# Editing an antibody against a DUF3299 protein

The target was a DUF3299 domain-containing protein from Flavobacteriaceae: MKNNLILFTFMFVAISAFAQKKVTWENLSKVKFEEKYFPAYDEYFLYPKFDKSIQDINGKTITIEGYFLDVASGSNTFILSLNPMASCFFCGAVGPETAMELHFKDKPKLRTDDYVRVTGIFKLNADDVDHLNYILENCIAEKIN

The starting binder was this antibody Fv: VH: QVQLQESGPGLVKPSETLSLTCTVSGFYHPLLMEHWVRQAPGKGLEWLGVILTDVYTEYNTPFTSRLTISVDTSKNQFSLKLSSVTAADTAVYYCARELYGVIQHWGQGTLVTVSS VL: EIVLTQSPDFQSVTPKEKVTITCRASQSVSKNLHWYQQKPDQSPKLLIKHGTTLNSGIPSRFSGSGSGTDFTLTINSLEAEDAATYYCQQNGGAPITFGQGTKLEIK

Folding the sequences together gives this model.
Amino acid sequence: MKNNLILFTFMFVAISAFAQKKVTWENLSKVKFEEKYFPAYDEYFLYPKFDKSIQDINGKTITIEGYFLDVASGSNTFILSLNPMASCFFCGAVGPETAMELHFKDKPKLRTDDYVRVTGIFKLNADDVDHLNYILENCIAEKIN
Amino acid sequence: QVQLQESGPGLVKPSETLSLTCTVSGFYHPLLMEHWVRQAPGKGLEWLGVILTDVYTEYNTPFTSRLTISVDTSKNQFSLKLSSVTAADTAVYYCARELYGVIQHWGQGTLVTVSS
Amino acid sequence: EIVLTQSPDFQSVTPKEKVTITCRASQSVSKNLHWYQQKPDQSPKLLIKHGTTLNSGIPSRFSGSGSGTDFTLTINSLEAEDAATYYCQQNGGAPITFGQGTKLEIK
């Protein structure tokens, strides 16, 4: 009896220790952009000023839901988006804060506009214009219709 | 330093296919979108369509049966083909790049005249 | 299709004066309206984005206001080089549309 209680207690603590932070697009919307000149490109890019709440999750494992986009611009890029491709992706609701770059070990068996839950290591990017501002590494995804 | 340059024939015969290429120099960004816009002489701007990579295109309604936009990422080029042209398709054709939901950069434009 | 109607179509103005150009959308585009300047034989140039944000490199005499259906481009002290045609453009809904244009000439 007491040994089963101790084992149950350890299992409960272990589950709590692996709990992941659920992140929403509302959380990620707490960012302001200013235009910054990048001399190497002779171009202005949006430079993110992340709220502290976003900075605090940098480097942590998070879970977020959204639409999977199998977008290949010569790079086999995968994107998680607040908005589906089917609802006018080029319309003004698509800002830098509404998209996240996804890195998988192997190509996932997902299609554009699948609604998915993705877990991975969250990374912020302010200065590399070849990548999105939000990056999720070591991704694991599941379709959740 | 982003530069877009349209190229192709300036004269096209009626009923044939208008074909243009836009060569893009500069940078890559994962949310880049490439547009075609035209302007008939003395008239306003008319959006033709957009492409994001080779997996997403959208065309303005009047052009859905005649217009194809495609991309060659190995050459940093995207293209427009407009079939079955008439004199009404005479215009300056612009390629343009969208970044952050706004068409930011325009090519210098190329006049295409449809005449026999 | 969202129709953008500009007013006026044409205006002859004196340097140093304030100029106001309006753009009315047939339905709400939220903040998804942008302003372009086009000089003769030139490509359009982005002035104002998202209704109110001045594009980098554009003189501060240009400003934009509005959201939803009613938008205004203002030139607070007109200069001779501002003689051009001005277009509003929306991407709040497909297809992308432009206003018919407003031509400004210097008197």

Let's begin with the site. A target loop presented Phe89 and Phe90 to a cluster of mostly hydrophobic antibody side chains. Heavy-chain CDR-H1 lay against target Asp130, His131 and Leu132, CDR-H2 covered Val71 and Met85, and CDR-H3 reached Glu43, Phe45 and Leu46.

None of these antibodies was made or assayed, so every structure and outcome is a prediction. Numbering is sequential along each chain, and residues I name without a chain belong to the target. Each round edited the best design so far, which I'll call the template.

## Round 1: heavy-chain P30K, light-chain N55R

Heavy-chain Pro30 rested on Asp130, His131 and Leu132, while light-chain Asn55 had no steady partner. With the edits, predicted binding was weaker.

The lysine hydrogen-bonded to the His131 backbone, and the arginine formed a salt bridge with Glu43. But the lysine left Asp130, and heavy-chain Phe27 lost Tyr41 and Phe45. Perhaps proline's rigidity had kept CDR-H1 in place.

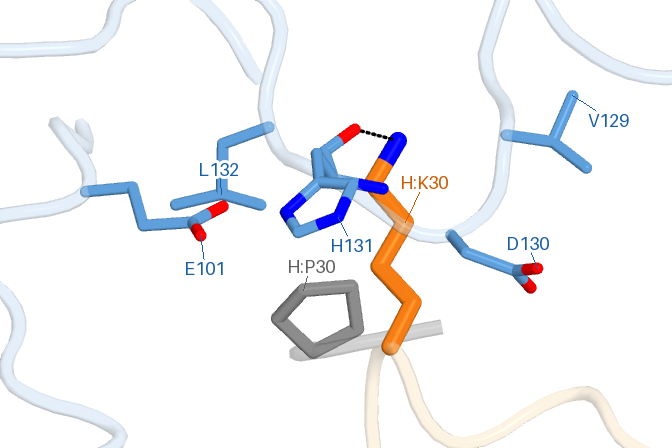
Heavy-chain P30K near Asp130, His131 and Leu132, with the old side chain gray, the new one orange and target residues blue. The close-ups each come from a single predicted structure, whose polar contacts are dashed; the text follows the consensus of the predictions, so the two can differ.

## Round 2: heavy-chain L31V and Q104T

Heavy-chain Leu31 lay against Phe89 and Leu132, and heavy-chain Gln104 grazed Glu43. This pair was computed to be unfavorable.

The valine met Val71 and Ile79 instead, and the threonine found no lasting contact. Valine may have been too short to reach leucine's partners, though either edit could have been responsible.

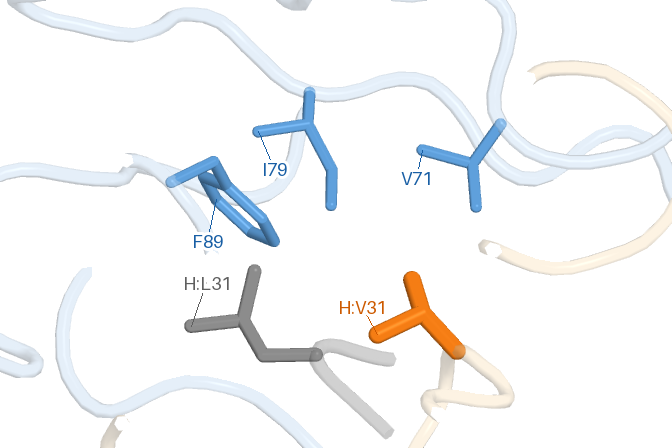
Heavy-chain L31V near Val71, Ile79 and Phe89, with the old binder laid onto the new pose.

## Round 3: heavy-chain L31I and M33I, light-chain A94V

Heavy-chain Leu31 touched Phe89 and Leu132, heavy-chain Met33 touched both loop phenylalanines, and light-chain Ala94 skimmed that loop. Predicted affinity hardly moved, so the template stayed.

Heavy-chain Ile31 kept leucine's partners and added Ile79, and light-chain Val94 settled against Cys88 and Phe90. Heavy-chain Ile33 gave up Phe89, so gains and losses may have cancelled.

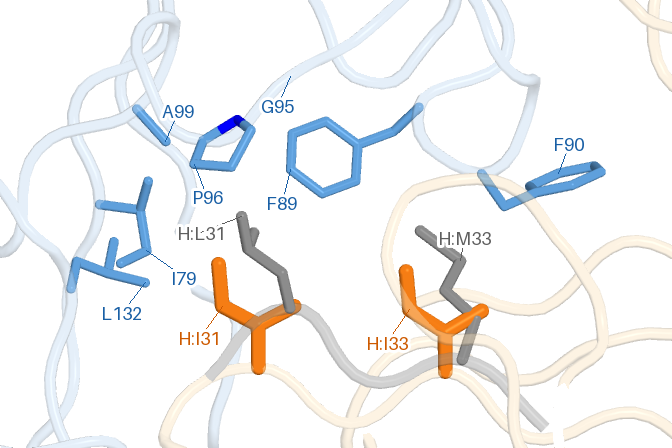
Heavy-chain L31I and M33I with Ile79, Phe89, Phe90 and Leu132.

## Round 4: heavy-chain L31D, T53Q and Y100A

Heavy-chain Leu31 had its hydrophobic partners, heavy-chain Thr53 brushed Val71, and heavy-chain Tyr100 spanned Phe45, Leu46 and Pro96. Predicted affinity fell sharply.

The alanine kept only Leu46, while the aspartate and glutamine scarcely reached the target. Removing a broad ring and putting charge into a greasy patch probably both cost something.

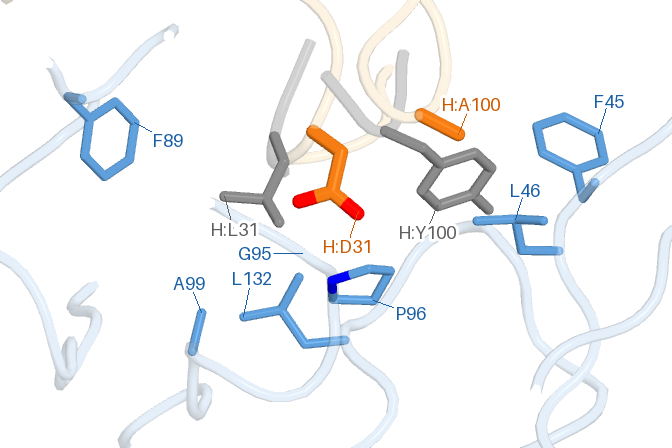
Heavy-chain L31D and Y100A with Phe45, Leu46, Phe89, Pro96 and Leu132.

## Round 5: heavy-chain Y28L and V55F, light-chain K49R

Heavy-chain Tyr28 touched Asp130, heavy-chain Val55 touched Val71, and light-chain Lys49 made a salt bridge with Glu35. The combination was predicted to be harmful.

The leucine made a backbone hydrogen bond to Asp130, the phenylalanine added Asp70 and Met85, and the arginine preserved the bridge. Elsewhere, heavy-chain Trp47 and light-chain Ile96 both lost Phe90, which may have outweighed those gains.

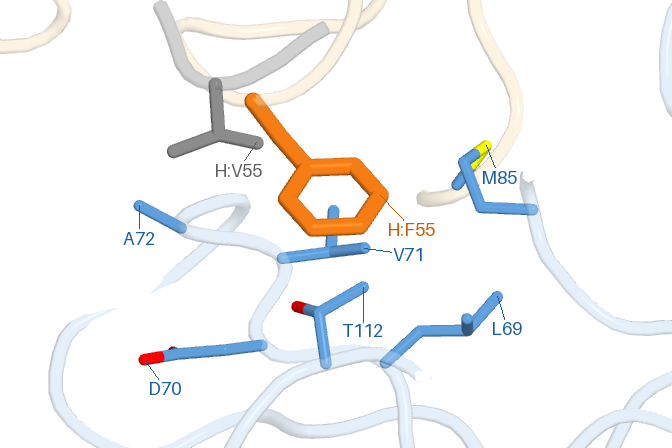
Heavy-chain V55F beside Asp70, Val71 and Met85.

## Round 6: heavy-chain F27L and Y28H, light-chain S56Y

Heavy-chain Phe27 covered Tyr41, Glu43 and Phe45, and heavy-chain Tyr28 met Asp130. Light-chain Ser56 touched Tyr44 and hydrogen-bonded to Glu35. The edits were predicted to be harmless, but were not carried forward.

The leucine traded Glu43 for Val129, the histidine made only glancing contacts, and the tyrosine kept just Tyr44. Leucine was apparently hydrophobic enough to serve Tyr41 and Phe45.

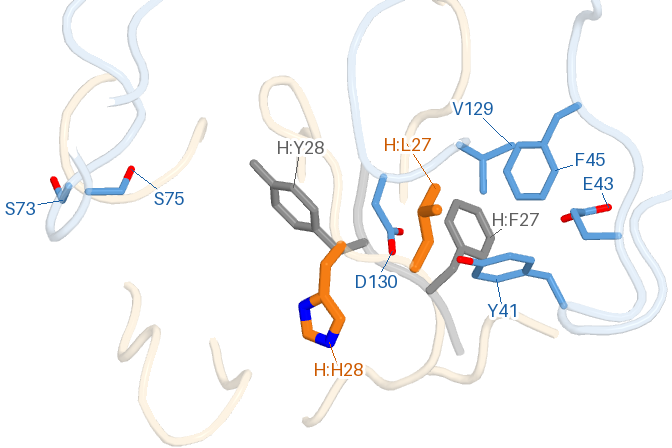
Heavy-chain F27L and Y28H with Tyr41, Phe45, Val129 and Asp130.

## Round 7: heavy-chain M33L and V55L

Recall that heavy-chain Met33 met Phe89 and Phe90, and heavy-chain Val55 met Val71. Predicted binding was about the same, and the template stood.

Heavy-chain Leu55 added Asp70, Met85 and Thr112, but heavy-chain Leu33 held only Phe90. That was plausibly another even trade.

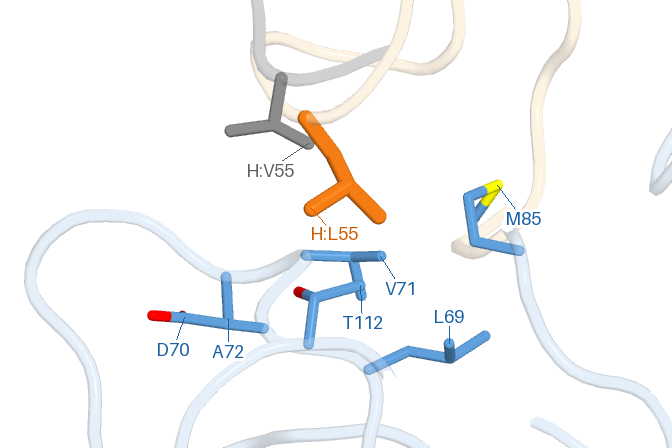
Heavy-chain V55L with Asp70, Val71, Met85 and Thr112.

## Round 8: heavy-chain M33V, Y56R and Y100F

Heavy-chain Met33 touched the phenylalanine pair, heavy-chain Tyr56 lay on Met85 and Phe90, and heavy-chain Tyr100 covered Phe45, Leu46 and Pro96. Here predicted affinity fell.

The arginine hydrogen-bonded to the backbone of Met85, Ala86 and Ser87. However, the valine lost steady contact, and the new phenylalanine touched only Gly95 and Pro96. The new bonds seemingly could not repay the lost hydrophobic packing.

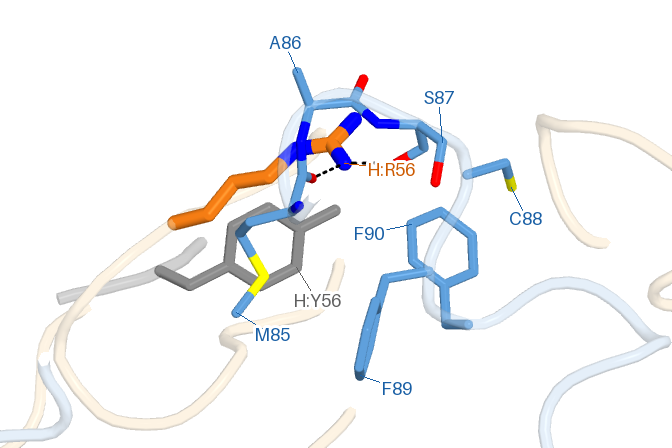
Heavy-chain Y56R beside Met85, Ala86, Ser87 and Phe90.

## Round 9: heavy-chain H29Q, D54E and E98Q

All three old residues merely brushed the target: heavy-chain His29 at Val129 and Leu132, heavy-chain Asp54 at Ala72, and heavy-chain Glu98 at Phe90. Predicted binding was stronger, and this design became the template.

Each replacement made a hydrogen bond: heavy-chain Gln29 to the Val129 backbone, heavy-chain Glu54 to Ser73, and heavy-chain Gln98 to the Phe90 backbone. Removing a charge beside Phe90 may also have helped, but we can't credit any single edit.

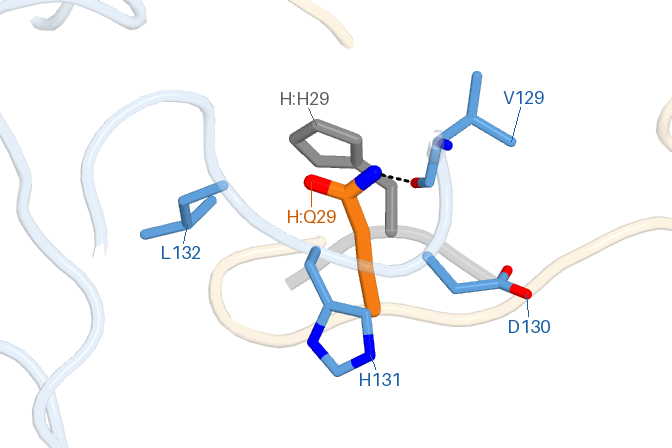
Heavy-chain H29Q with Val129, Asp130 and Leu132.

## Round 10: heavy-chain G101T, light-chain G92S

Heavy-chain Gly101 grazed target Gly92 and Val94, and light-chain Gly92 grazed Cys91. The pair was computed to be neutral and was set aside.

The threonine rested on target Gly92, while the serine still only skimmed Cys91. Losses elsewhere, including heavy-chain Tyr56 leaving Phe90, may have offset the gain.

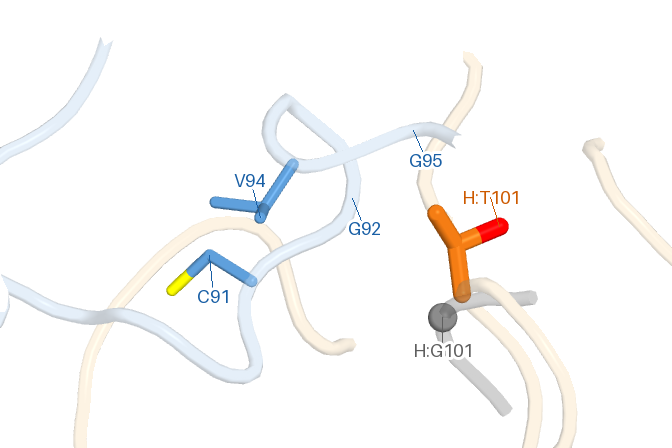
Heavy-chain G101T near target Gly92 and Val94.

## Round 11: heavy-chain T53N and G101T

In this template, heavy-chain Thr53 touched Val71 and hydrogen-bonded to its backbone, and heavy-chain Gly101 still grazed target Gly92 and Val94. Predicted affinity rose, and both edits entered the template.

The asparagine kept the backbone bond, and the new threonine again met target Gly92. Heavy-chain Pro30 regained Asp130 and His131, although heavy-chain Gln29 lost its hydrogen bond and heavy-chain Leu31 left Phe89. The contrast with round 10 suggested a role for T53N, but that round also carried a light-chain edit.

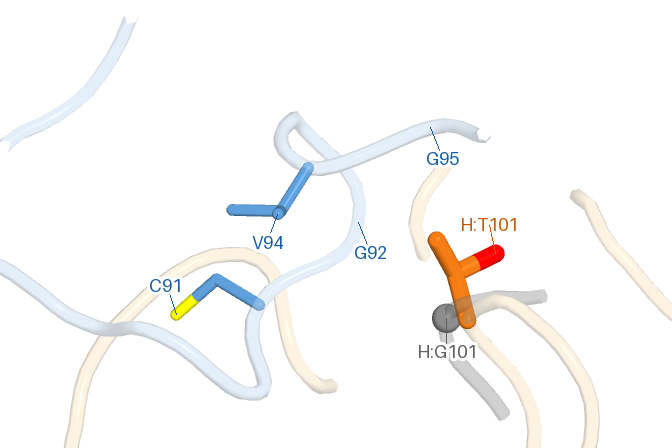
Heavy-chain G101T with target Cys91, Gly92, Val94 and Gly95.

## Round 12: heavy-chain F27N and L31Y, light-chain G92Y

Heavy-chain Phe27 covered Tyr41, Glu43 and Phe45. Heavy-chain Leu31 now only brushed Val71, Ile79 and Ala99, as light-chain Gly92 did Cys91. These edits were computed to be unfavorable.

The asparagine kept only Tyr41, and light-chain Tyr92 found no steady partner. Heavy-chain Tyr31 reached widely, including to Ile79, Phe90 and Leu132, but the whole pose shifted, possibly to accommodate its bulk.

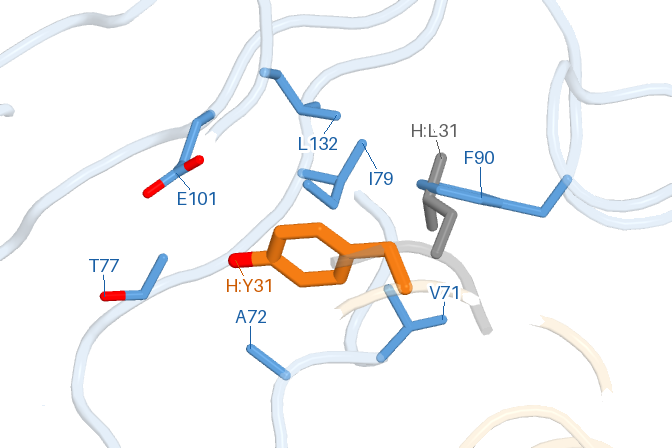
Heavy-chain L31Y among Ala72, Ile79, Phe90, Glu101 and Leu132.

## Round 13: heavy-chain Q98V, light-chain N91M

By now heavy-chain Gln98 only grazed Phe90. Light-chain Asn91 hydrogen-bonded to the Phe90 backbone, touched Cys91 and paired backbone to backbone with target Gly92. Predicted binding was far weaker.

The valine had no steady contact. The methionine kept Cys91 and the backbone pairing but lost the Phe90 bond. This loop's backbone probably needed a polar partner, though the two edits were never separated.

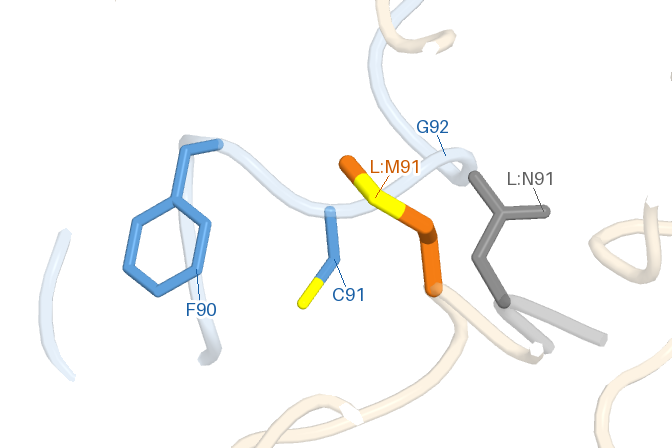
Light-chain N91M with target Phe90, Cys91 and Gly92.

## Round 14: heavy-chain F27H, P30Y and T101F

Heavy-chain Phe27 lay on Tyr41, Glu43 and Phe45, heavy-chain Pro30 on Asp130 through Leu132, and heavy-chain Thr101 on target Gly92. Together the edits were predicted to be harmful.

The histidine held only Tyr41, the tyrosine met Thr77, Glu101 and Leu132, and the new phenylalanine moved to Val94 and Gly95. Light-chain Asn91 also lost its Phe90 bond. The added bulk may have displaced better contacts.

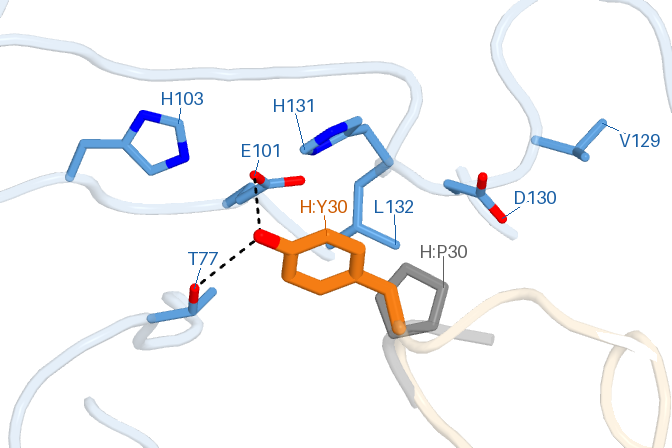
Heavy-chain P30Y with Thr77, Glu101, Asp130, His131 and Leu132.

## What this target wants

The best design came from round 11, carrying heavy-chain H29Q, T53N, D54E, E98Q and G101T. Its modelled interface was confident, and its predicted binding was far stronger than the starting antibody's.

Here is its sequence: VH: QVQLQESGPGLVKPSETLSLTCTVSGFYQPLLMEHWVRQAPGKGLEWLGVILNEVYTEYNTPFTSRLTISVDTSKNQFSLKLSSVTAADTAVYYCARQLYTVIQHWGQGTLVTVSS VL: EIVLTQSPDFQSVTPKEKVTITCRASQSVSKNLHWYQQKPDQSPKLLIKHGTTLNSGIPSRFSGSGSGTDFTLTINSLEAEDAATYYCQQNGGAPITFGQGTKLEIK

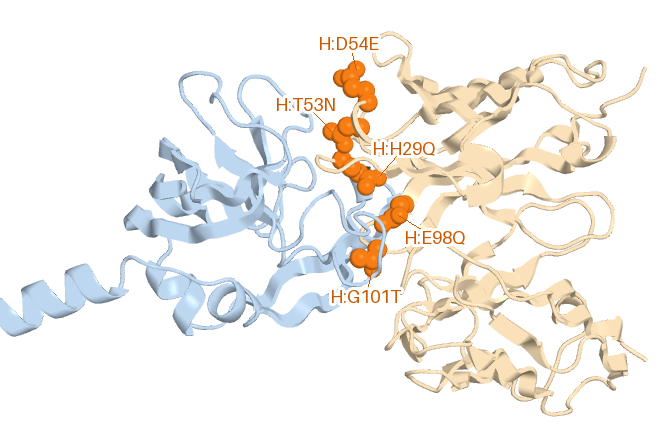
The final complex, with the target pale blue, the binder pale orange and side chains that differ from the start as orange spheres.

So what should you take away? The predictions favored a hydrophobic cradle for Phe89 and Phe90, including heavy-chain Met33, Trp47, Val50, Leu52 and Tyr56 and light-chain Ile96. They also favored amides near target backbone, notably light-chain Asn91 and heavy-chain Asn53 and Gln98. Around Phe45, they preferred tyrosine at heavy-chain position 100 and phenylalanine or leucine at heavy-chain position 27. Proline suited heavy-chain position 30, and leucine or isoleucine suited heavy-chain position 31.

Both predicted gains came from modest polar edits that left the large hydrophobic residues alone. Because edits came in groups, the warnings are inferences: avoid charge or aromatic bulk at heavy-chain positions 30 and 31, avoid trimming heavy-chain Tyr100, and don't buy new contacts at the expense of the grip on Phe90.